Reading a nanobody interface on a bacteriocin immunity protein

The starting design is a nanobody that rests its three CDR loops and part of its framework against a largely helical patch of its target, a bacteriocin immunity protein from Lactobacillus acetotolerans.

Target sequence: MKKNTDKQLLNDINLALKDNINDKERAVLTDAKQRLEKKKYALRIRRDIELELRPMAVSGKLTKSVGKIYLKIINGEYNDGGIFSGMLNAPGNDMW

Starting nanobody: EVQLVESGGGLVQAGGSLRLSCVASGISLKGSVLAWYRQPPGNERDWVATILGNLPFYADSVKGRFTVSRDNAKNTLYLQMNSLEPEDTATYYCWDLRERIWGQGTLVTVSS

This is the structural model for those sequences.
Amino acid sequence: MKKNTDKQLLNDINLALKDNINDKERAVLTDAKQRLEKKKYALRIRRDIELELRPMAVSGKLTKSVGKIYLKIINGEYNDGGIFSGMLNAPGNDMW
Amino acid sequence: EVQLVESGGGLVQAGGSLRLSCVASGISLKGSVLAWYRQPPGNERDWVATILGNLPFYADSVKGRFTVSRDNAKNTLYLQMNSLEPEDTATYYCWDLRERIWGQGTLVTVSS
């Protein structure tokens, strides 16, 4: 149950890597994929994805599939199945 | 039907102010990344400002003069434009990352 959100993130990343995404997006997602497959800390992985992709999100340069992952991260949709908004979320809310 | 509709453009003298609005229908702006772009006559569309949650970001050319904000209850994105310069003359568009849609634009003309 708890790992369902980690598997969901990994699935979304795998689908995005099949798309025509730019080199920076691919590097960020490939690193995240490898870390998730090695069962590394998912919270830190989501934080790192957000930090690396934020400049492209701000400037409107994210591809569609990567943008969906980015939006899910900032809205807490990969958090541990609970409502922990504002505590574990990426920037764009009051607590971060 | 999913739409973004910009309004508030018009003629204004240099040094003046305008407030642009972008109202969404058929979708919610909450939780999305929202942006303003502008297209000067005969030029490409340029990024102006983005709001990511509560965090605003600005192009260097508008920092300190423009303020982006949103009102989720009204499903509306705003751009307050102060100290307008003739170089700000453009059609202004709002953009939503979630649906990747543009509005129709609102024309701002700044006279010297």

Residues are numbered sequentially along each chain, not by an antibody scheme. All structures and binding outcomes here are computed predictions, not measurements.

The nanobody's W47, T50 and F57 gather around target V58, while its Y37, W47 and T50 hydrogen-bond to the backbone of target V58 or S59. In CDR1, the backbone of G31 bonds to target N75. In CDR2, L52 lies against target R54 and Y70, and N54 and L55 meet the target's loop around G92. In CDR3, W95 covers target G60, L97 and R98 rest on target L71, and R100 reaches target L62 and K64. Every mutation below is in the nanobody.

What happens when CDR2 takes G53Q, N54G and F57Y?

Result: The candidate ranks higher and becomes the running best. Glycine 53 only grazed target G92, whereas glutamine reaches target I74. Position 54 gives up its backbone hydrogen bond to target G92, and tyrosine keeps the ring contact with target V58. The new packing may outweigh the lost bond, though no single mutation can be credited.

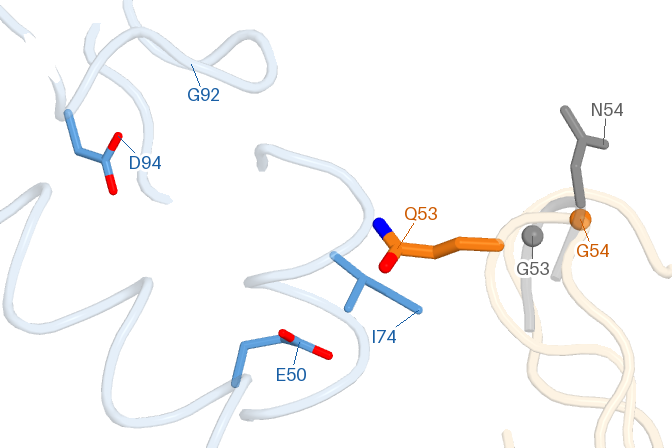
G53Q and N54G near target E50, I74 and G92, with old side chains gray, new ones orange and target residues blue. Each close-up shows one of several predicted models, with close polar atoms joined by dashes; the discussion ignores those that don't recur across predictions.

With those carried forward, how do V33T, Y57F and R98D fare?

Result: They rank far lower, with no reliable pose. In the running best, V33 lightly brushes target A57, Y70, L71 and I74, Y57 meets target V58, and R98 lies on target L71. Polar threonine and short, charged aspartate may suit these greasy surroundings poorly.

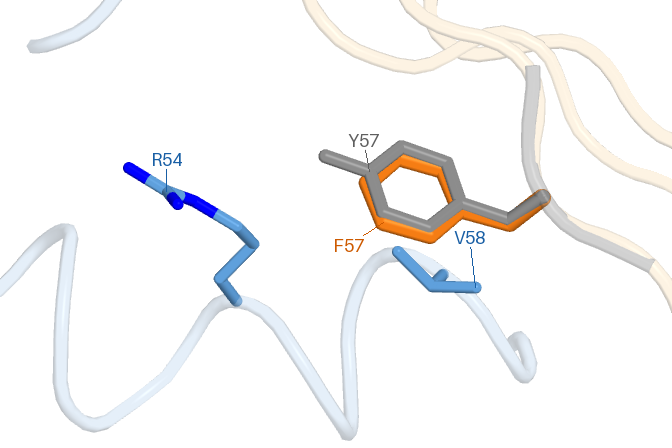
Y57F beside target R54 and V58, overlaid on the earlier pose.

What about S32G, T50L and Y57S?

Result: This candidate ranks far lower and cannot be placed with confidence. S32 had only skimmed target L71, but T50 and Y57 both held target V58. Leucine lacks threonine's hydroxyl for hydrogen bonding and serine lacks tyrosine's ring, so that grip plausibly suffers twice.

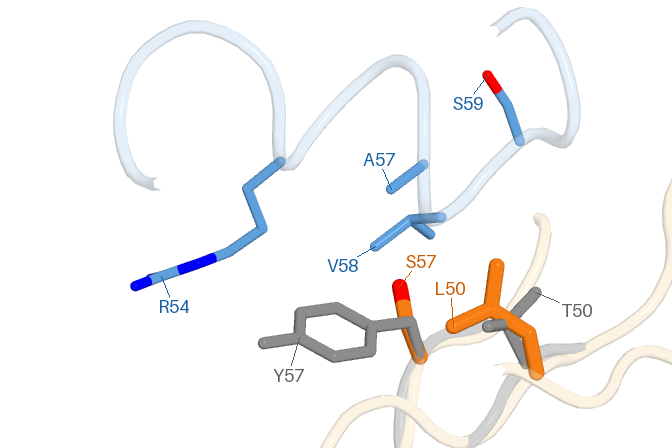
T50L and Y57S around target A57, V58 and S59, overlaid on the earlier pose.

Where do L52N, W95L and L97F leave the design?

Result: It ranks lower, in a different pose. Position 52 trades target A57 and Y70 for V58. Position 95 leaves target G60 and only grazes I74, while phenylalanine 97 moves from target L71 to A57, V58 and Y70. Reshuffling the hydrophobic bulk seems to favor another, less satisfactory fit.

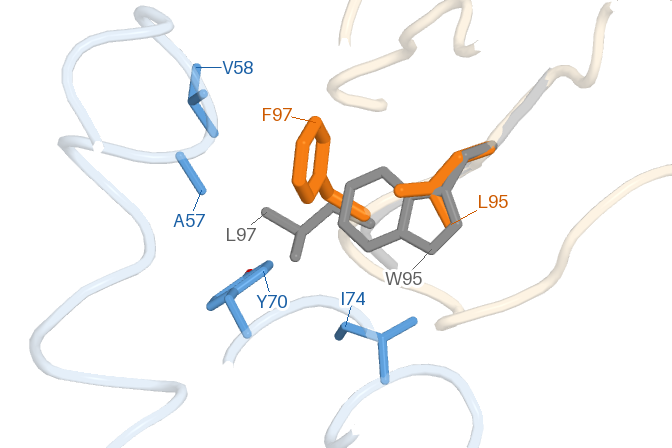
L97F and W95L near target A57, V58, Y70 and I74, with the old binder overlaid on the new pose.

Suppose the mutations are G31V, S32T and R98E?

Result: The ranking is lower. Valine 31 keeps the backbone bond to target N75 and adds packing there, threonine 32 skims target L71 as serine did, and glutamate 98 still lies on that leucine. These contacts do not explain the drop; lost glycine flexibility or the charge reversal might.

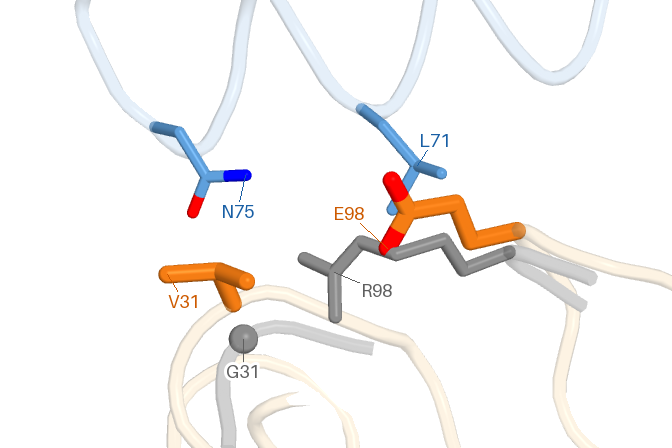
G31V and R98E beside target L71 and N75.

How does the design respond to G31R, T50G and Q53I?

Result: It ranks far lower, and no dependable pose emerges. G31 had bonded to target N75, T50 to the backbone of target V58, and Q53 had leaned on target I74. Glycine removes T50's side chain altogether, while arginine may crowd CDR1.

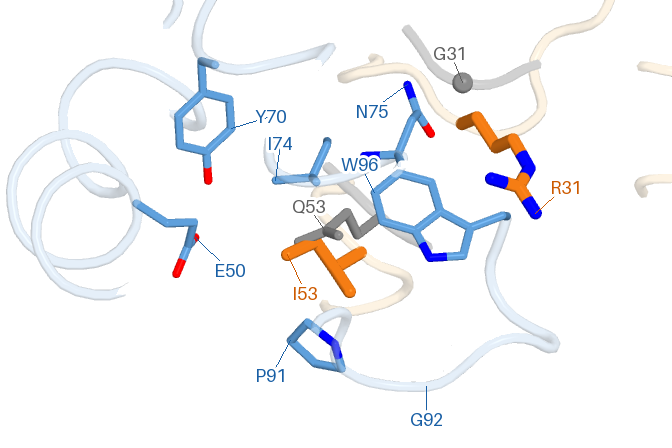
Q53I and G31R near target E50, Y70, I74 and N75.

What follows from K30E, G54N and Y57F?

Result: A far lower ranking follows, which the contacts leave unexplained. Positions 30 and 54 have no lasting target contact before or after, and phenylalanine still meets target V58. Positions 54 and 57 revert to their starting residues, so G54 or the Y57 hydroxyl may matter, but the charge reversal at 30 could also be responsible.

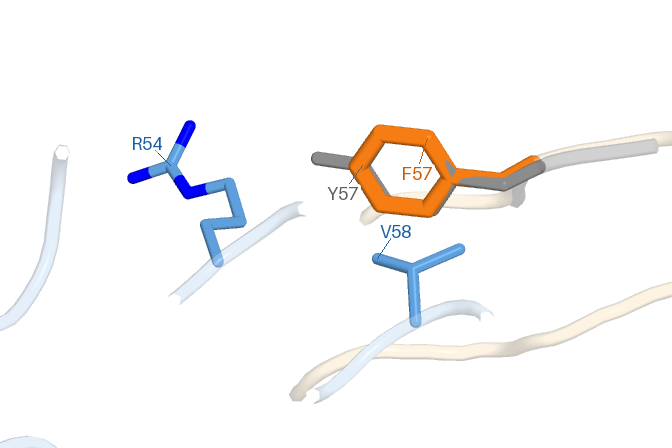
Y57F next to target R54 and V58.

What do V33E, Q53M and R100D do?

Result: The candidate ranks far lower and has no trustworthy pose. Glutamate puts a charge where V33 faced target A57, Y70, L71 and I74, and methionine replaces the glutamine on target I74. Aspartate is probably too short to copy R100, which bonded to the backbone of target L62 and lay along K64.

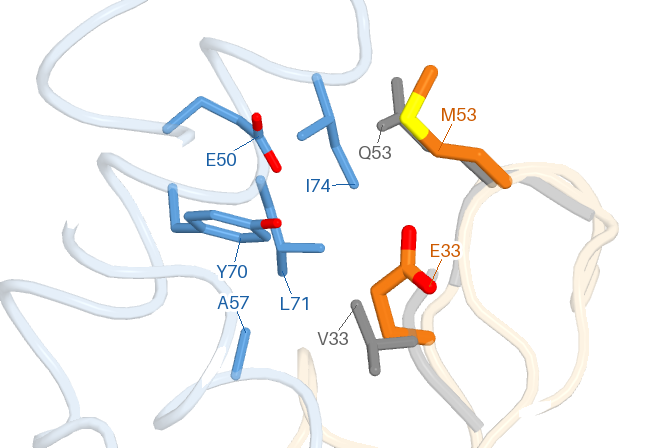
Q53M and V33E near target A57, Y70, L71 and I74, overlaid on the earlier pose.

And S32T with L97M and R98Q?

Result: This combination ranks higher and is the new running best. Methionine 97 keeps leucine's contact with target L71 and extends to target A57, perhaps because a flexible, unbranched chain fits between the two. Glutamine 98 stays on target L71 without a charge, and threonine 32 still only brushes it. S32T has also appeared in a lower-ranking candidate, so it guarantees nothing by itself.

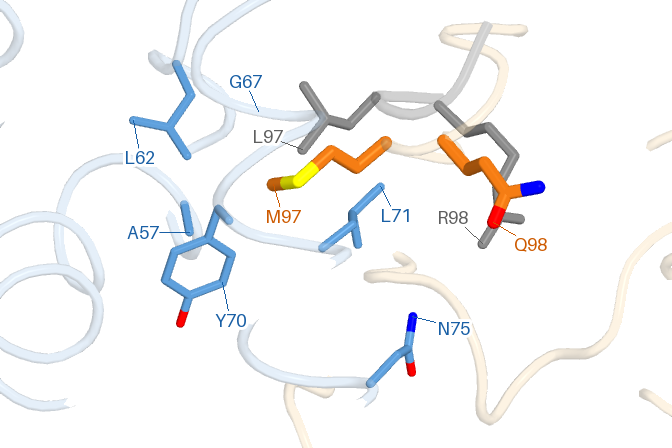
L97M and R98Q among target A57, L62, G67 and L71.

On this new background, what comes of G31S and Y57K?

Result: The pair ranks far lower, leaving the pose uncertain. G31 had supplied the backbone bond to target N75, and Y57 the ring against target V58. A flexible, charged lysine is likely a poor substitute for that flat surface.

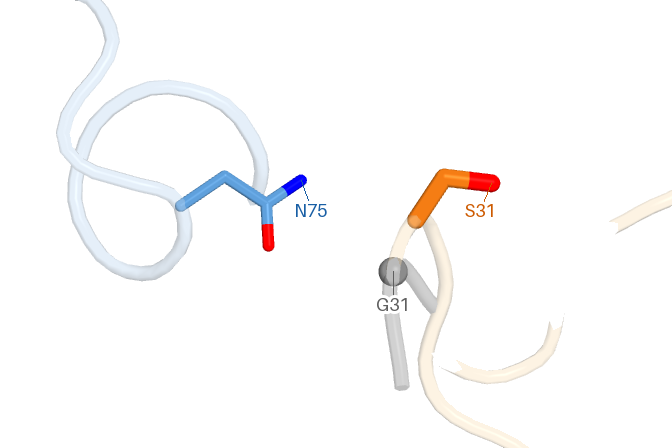
G31S beside target N75.

How do G31A and T32G in CDR1 compare?

Result: They rank lower. Alanine preserves the backbone bond to target N75, while glycine 32 loses the faint touch on target L71. With so little changing at the interface, moving the glycine along by one position may act through loop shape.

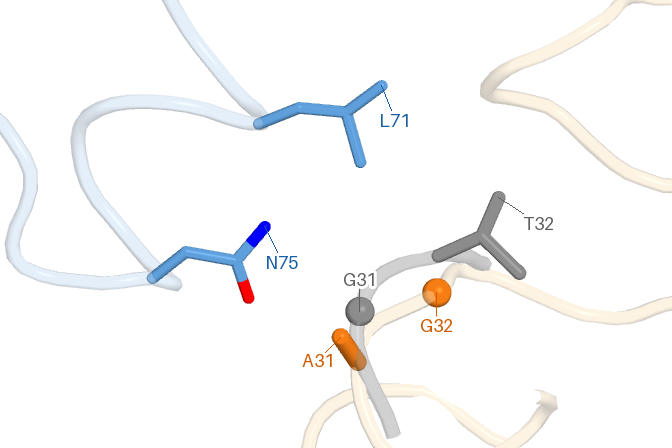
G31A and T32G near target L71 and N75.

What if CDR2 receives G54P, L55D and Y57S?

Result: The design ranks far lower. Proline 54 grazes target R54 instead of G92, and position 55 swaps packing on target G92 for a backbone bond to R54. Serine 57 still touches target V58. The nanobody's L52 and Q53 also engage target R54, but lose target A57 and I74 respectively. The new hydrogen bonds apparently fail to repay the lost hydrophobic packing.

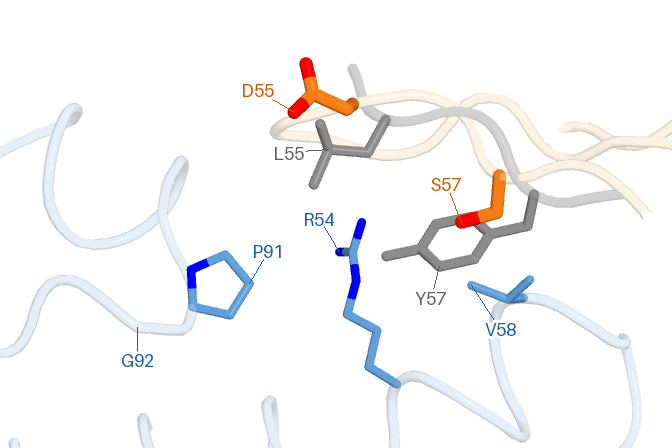
Y57S and L55D near target R54, V58, P91 and G92.

Where does pairing T32I with L52D lead?

Result: It leads to a far lower ranking and a shifted pose. Isoleucine 32 packs against target I74 rather than skimming L71. Aspartate 52 loses target A57, keeps V58 and Y70, and hydrogen-bonds to Y70, while Q53 gains a bond to target E50. Meanwhile G31, Y37 and W95 let go of target N75, S59 and G60. Burying a charge may be what unsettles these anchors.

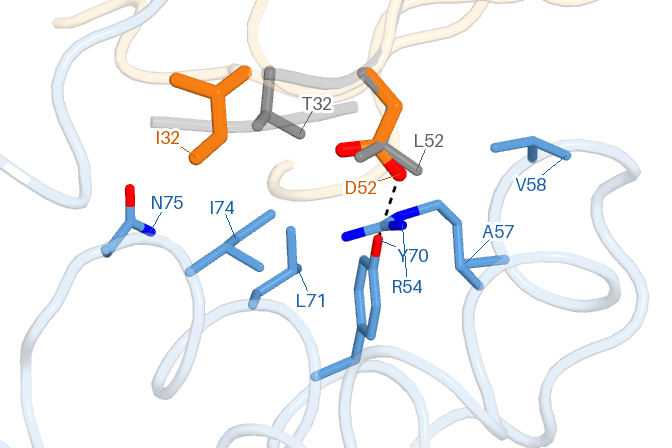
L52D and T32I near target A57, V58, Y70 and I74.

How about L52I and M97R?

Result: These rank far lower. Leucine 52 sat firmly against target A57, V58 and Y70, but isoleucine, branching closer to the backbone, makes only glancing contacts. Arginine 97 keeps target L71, loses A57 and bonds to the backbone of target T63, a bond that the nanobody's R100 now loses. Shape seems to matter here as well as hydrophobicity.

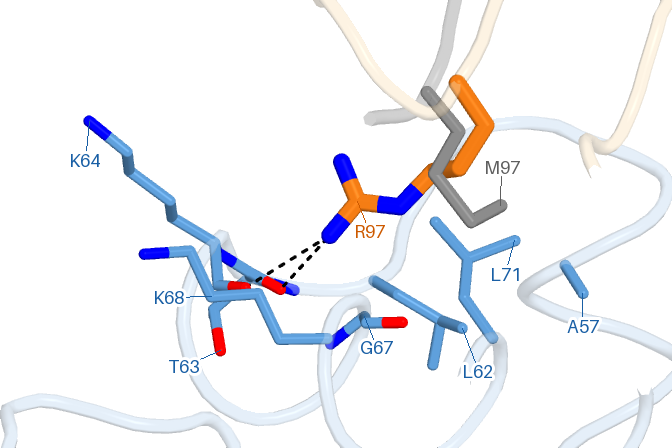
M97R among target A57, T63, K64 and L71.

What is the effect of G31M, L52F and Y57D?

Result: Far lower is where this candidate ranks, without a credible pose. Methionine adds bulk at the bond to target N75, phenylalanine may overfill leucine's place by target A57, V58 and Y70, and aspartate replaces the ring on target V58 with a charge.

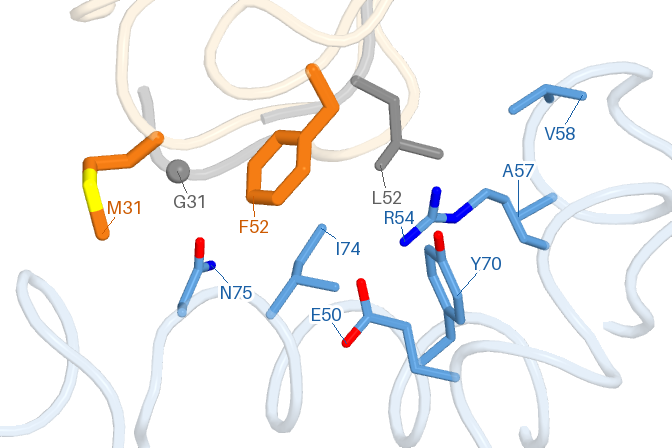
L52F and G31M near target A57, V58, Y70 and N75.

What changes with L34V and I51V?

Result: The candidate ranks higher and takes over as the running best. Neither position holds a steady target contact before or after, so contacts offer no explanation. The smaller side chains may adjust the nanobody's own packing beneath CDR1 and CDR2.

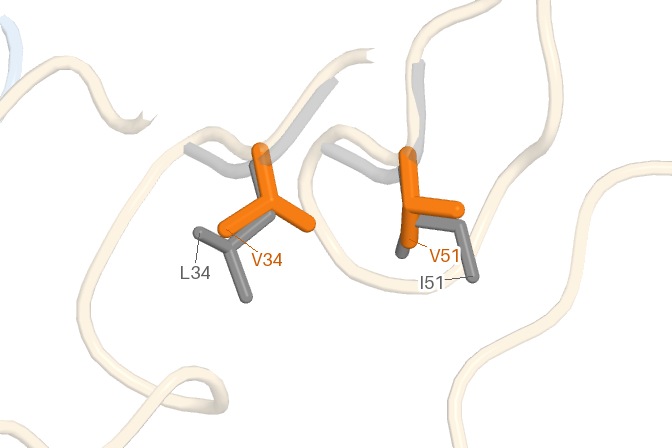
I51V and L34V, with no target residue close enough to be drawn.

That candidate is the best overall. It carries S32T, L34V, I51V, G53Q, N54G, F57Y, L97M and R98Q, ranks far higher than the start, and has a confidently predicted interface.

Final nanobody: EVQLVESGGGLVQAGGSLRLSCVASGISLKGTVVAWYRQPPGNERDWVATVLQGLPYYADSVKGRFTVSRDNAKNTLYLQMNSLEPEDTATYYCWDMQERIWGQGTLVTVSS

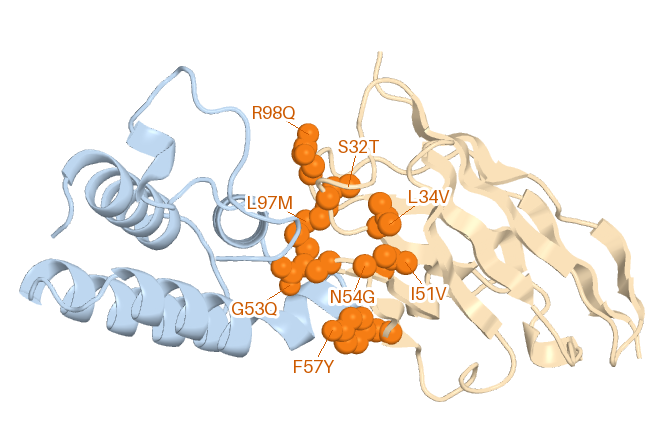
The whole final complex, with the target pale blue, the nanobody pale orange and side chains that differ from the start as orange spheres.

So what does this target want? The predictions favor close packing over its helical patch of A57, V58, Y70, L71 and I74. On the nanobody, that means leucine at 52, aromatic W47 and Y57 against target V58, and flexible methionine at 97, which in the final design touches target A57, L62, G67 and L71. Neutral Q53 and Q98 lie on target I74 and L71, and W95 covers target G60. Hydrogen bonds secure this packing: Y37, W47 and T50 to the target backbone at V58 and S59, long R100 to the backbone at L62 and T63, and the G31 backbone to target N75.

The predictions also favor keeping glycine at nanobody position 31 and valines at 33, 34 and 51. They disfavor replacing G31, T50, L52 or Y57, putting charges against the hydrophobic patch, and trading packing for extra hydrogen bonds. Because the mutations always come in groups, each single-position preference remains an inference.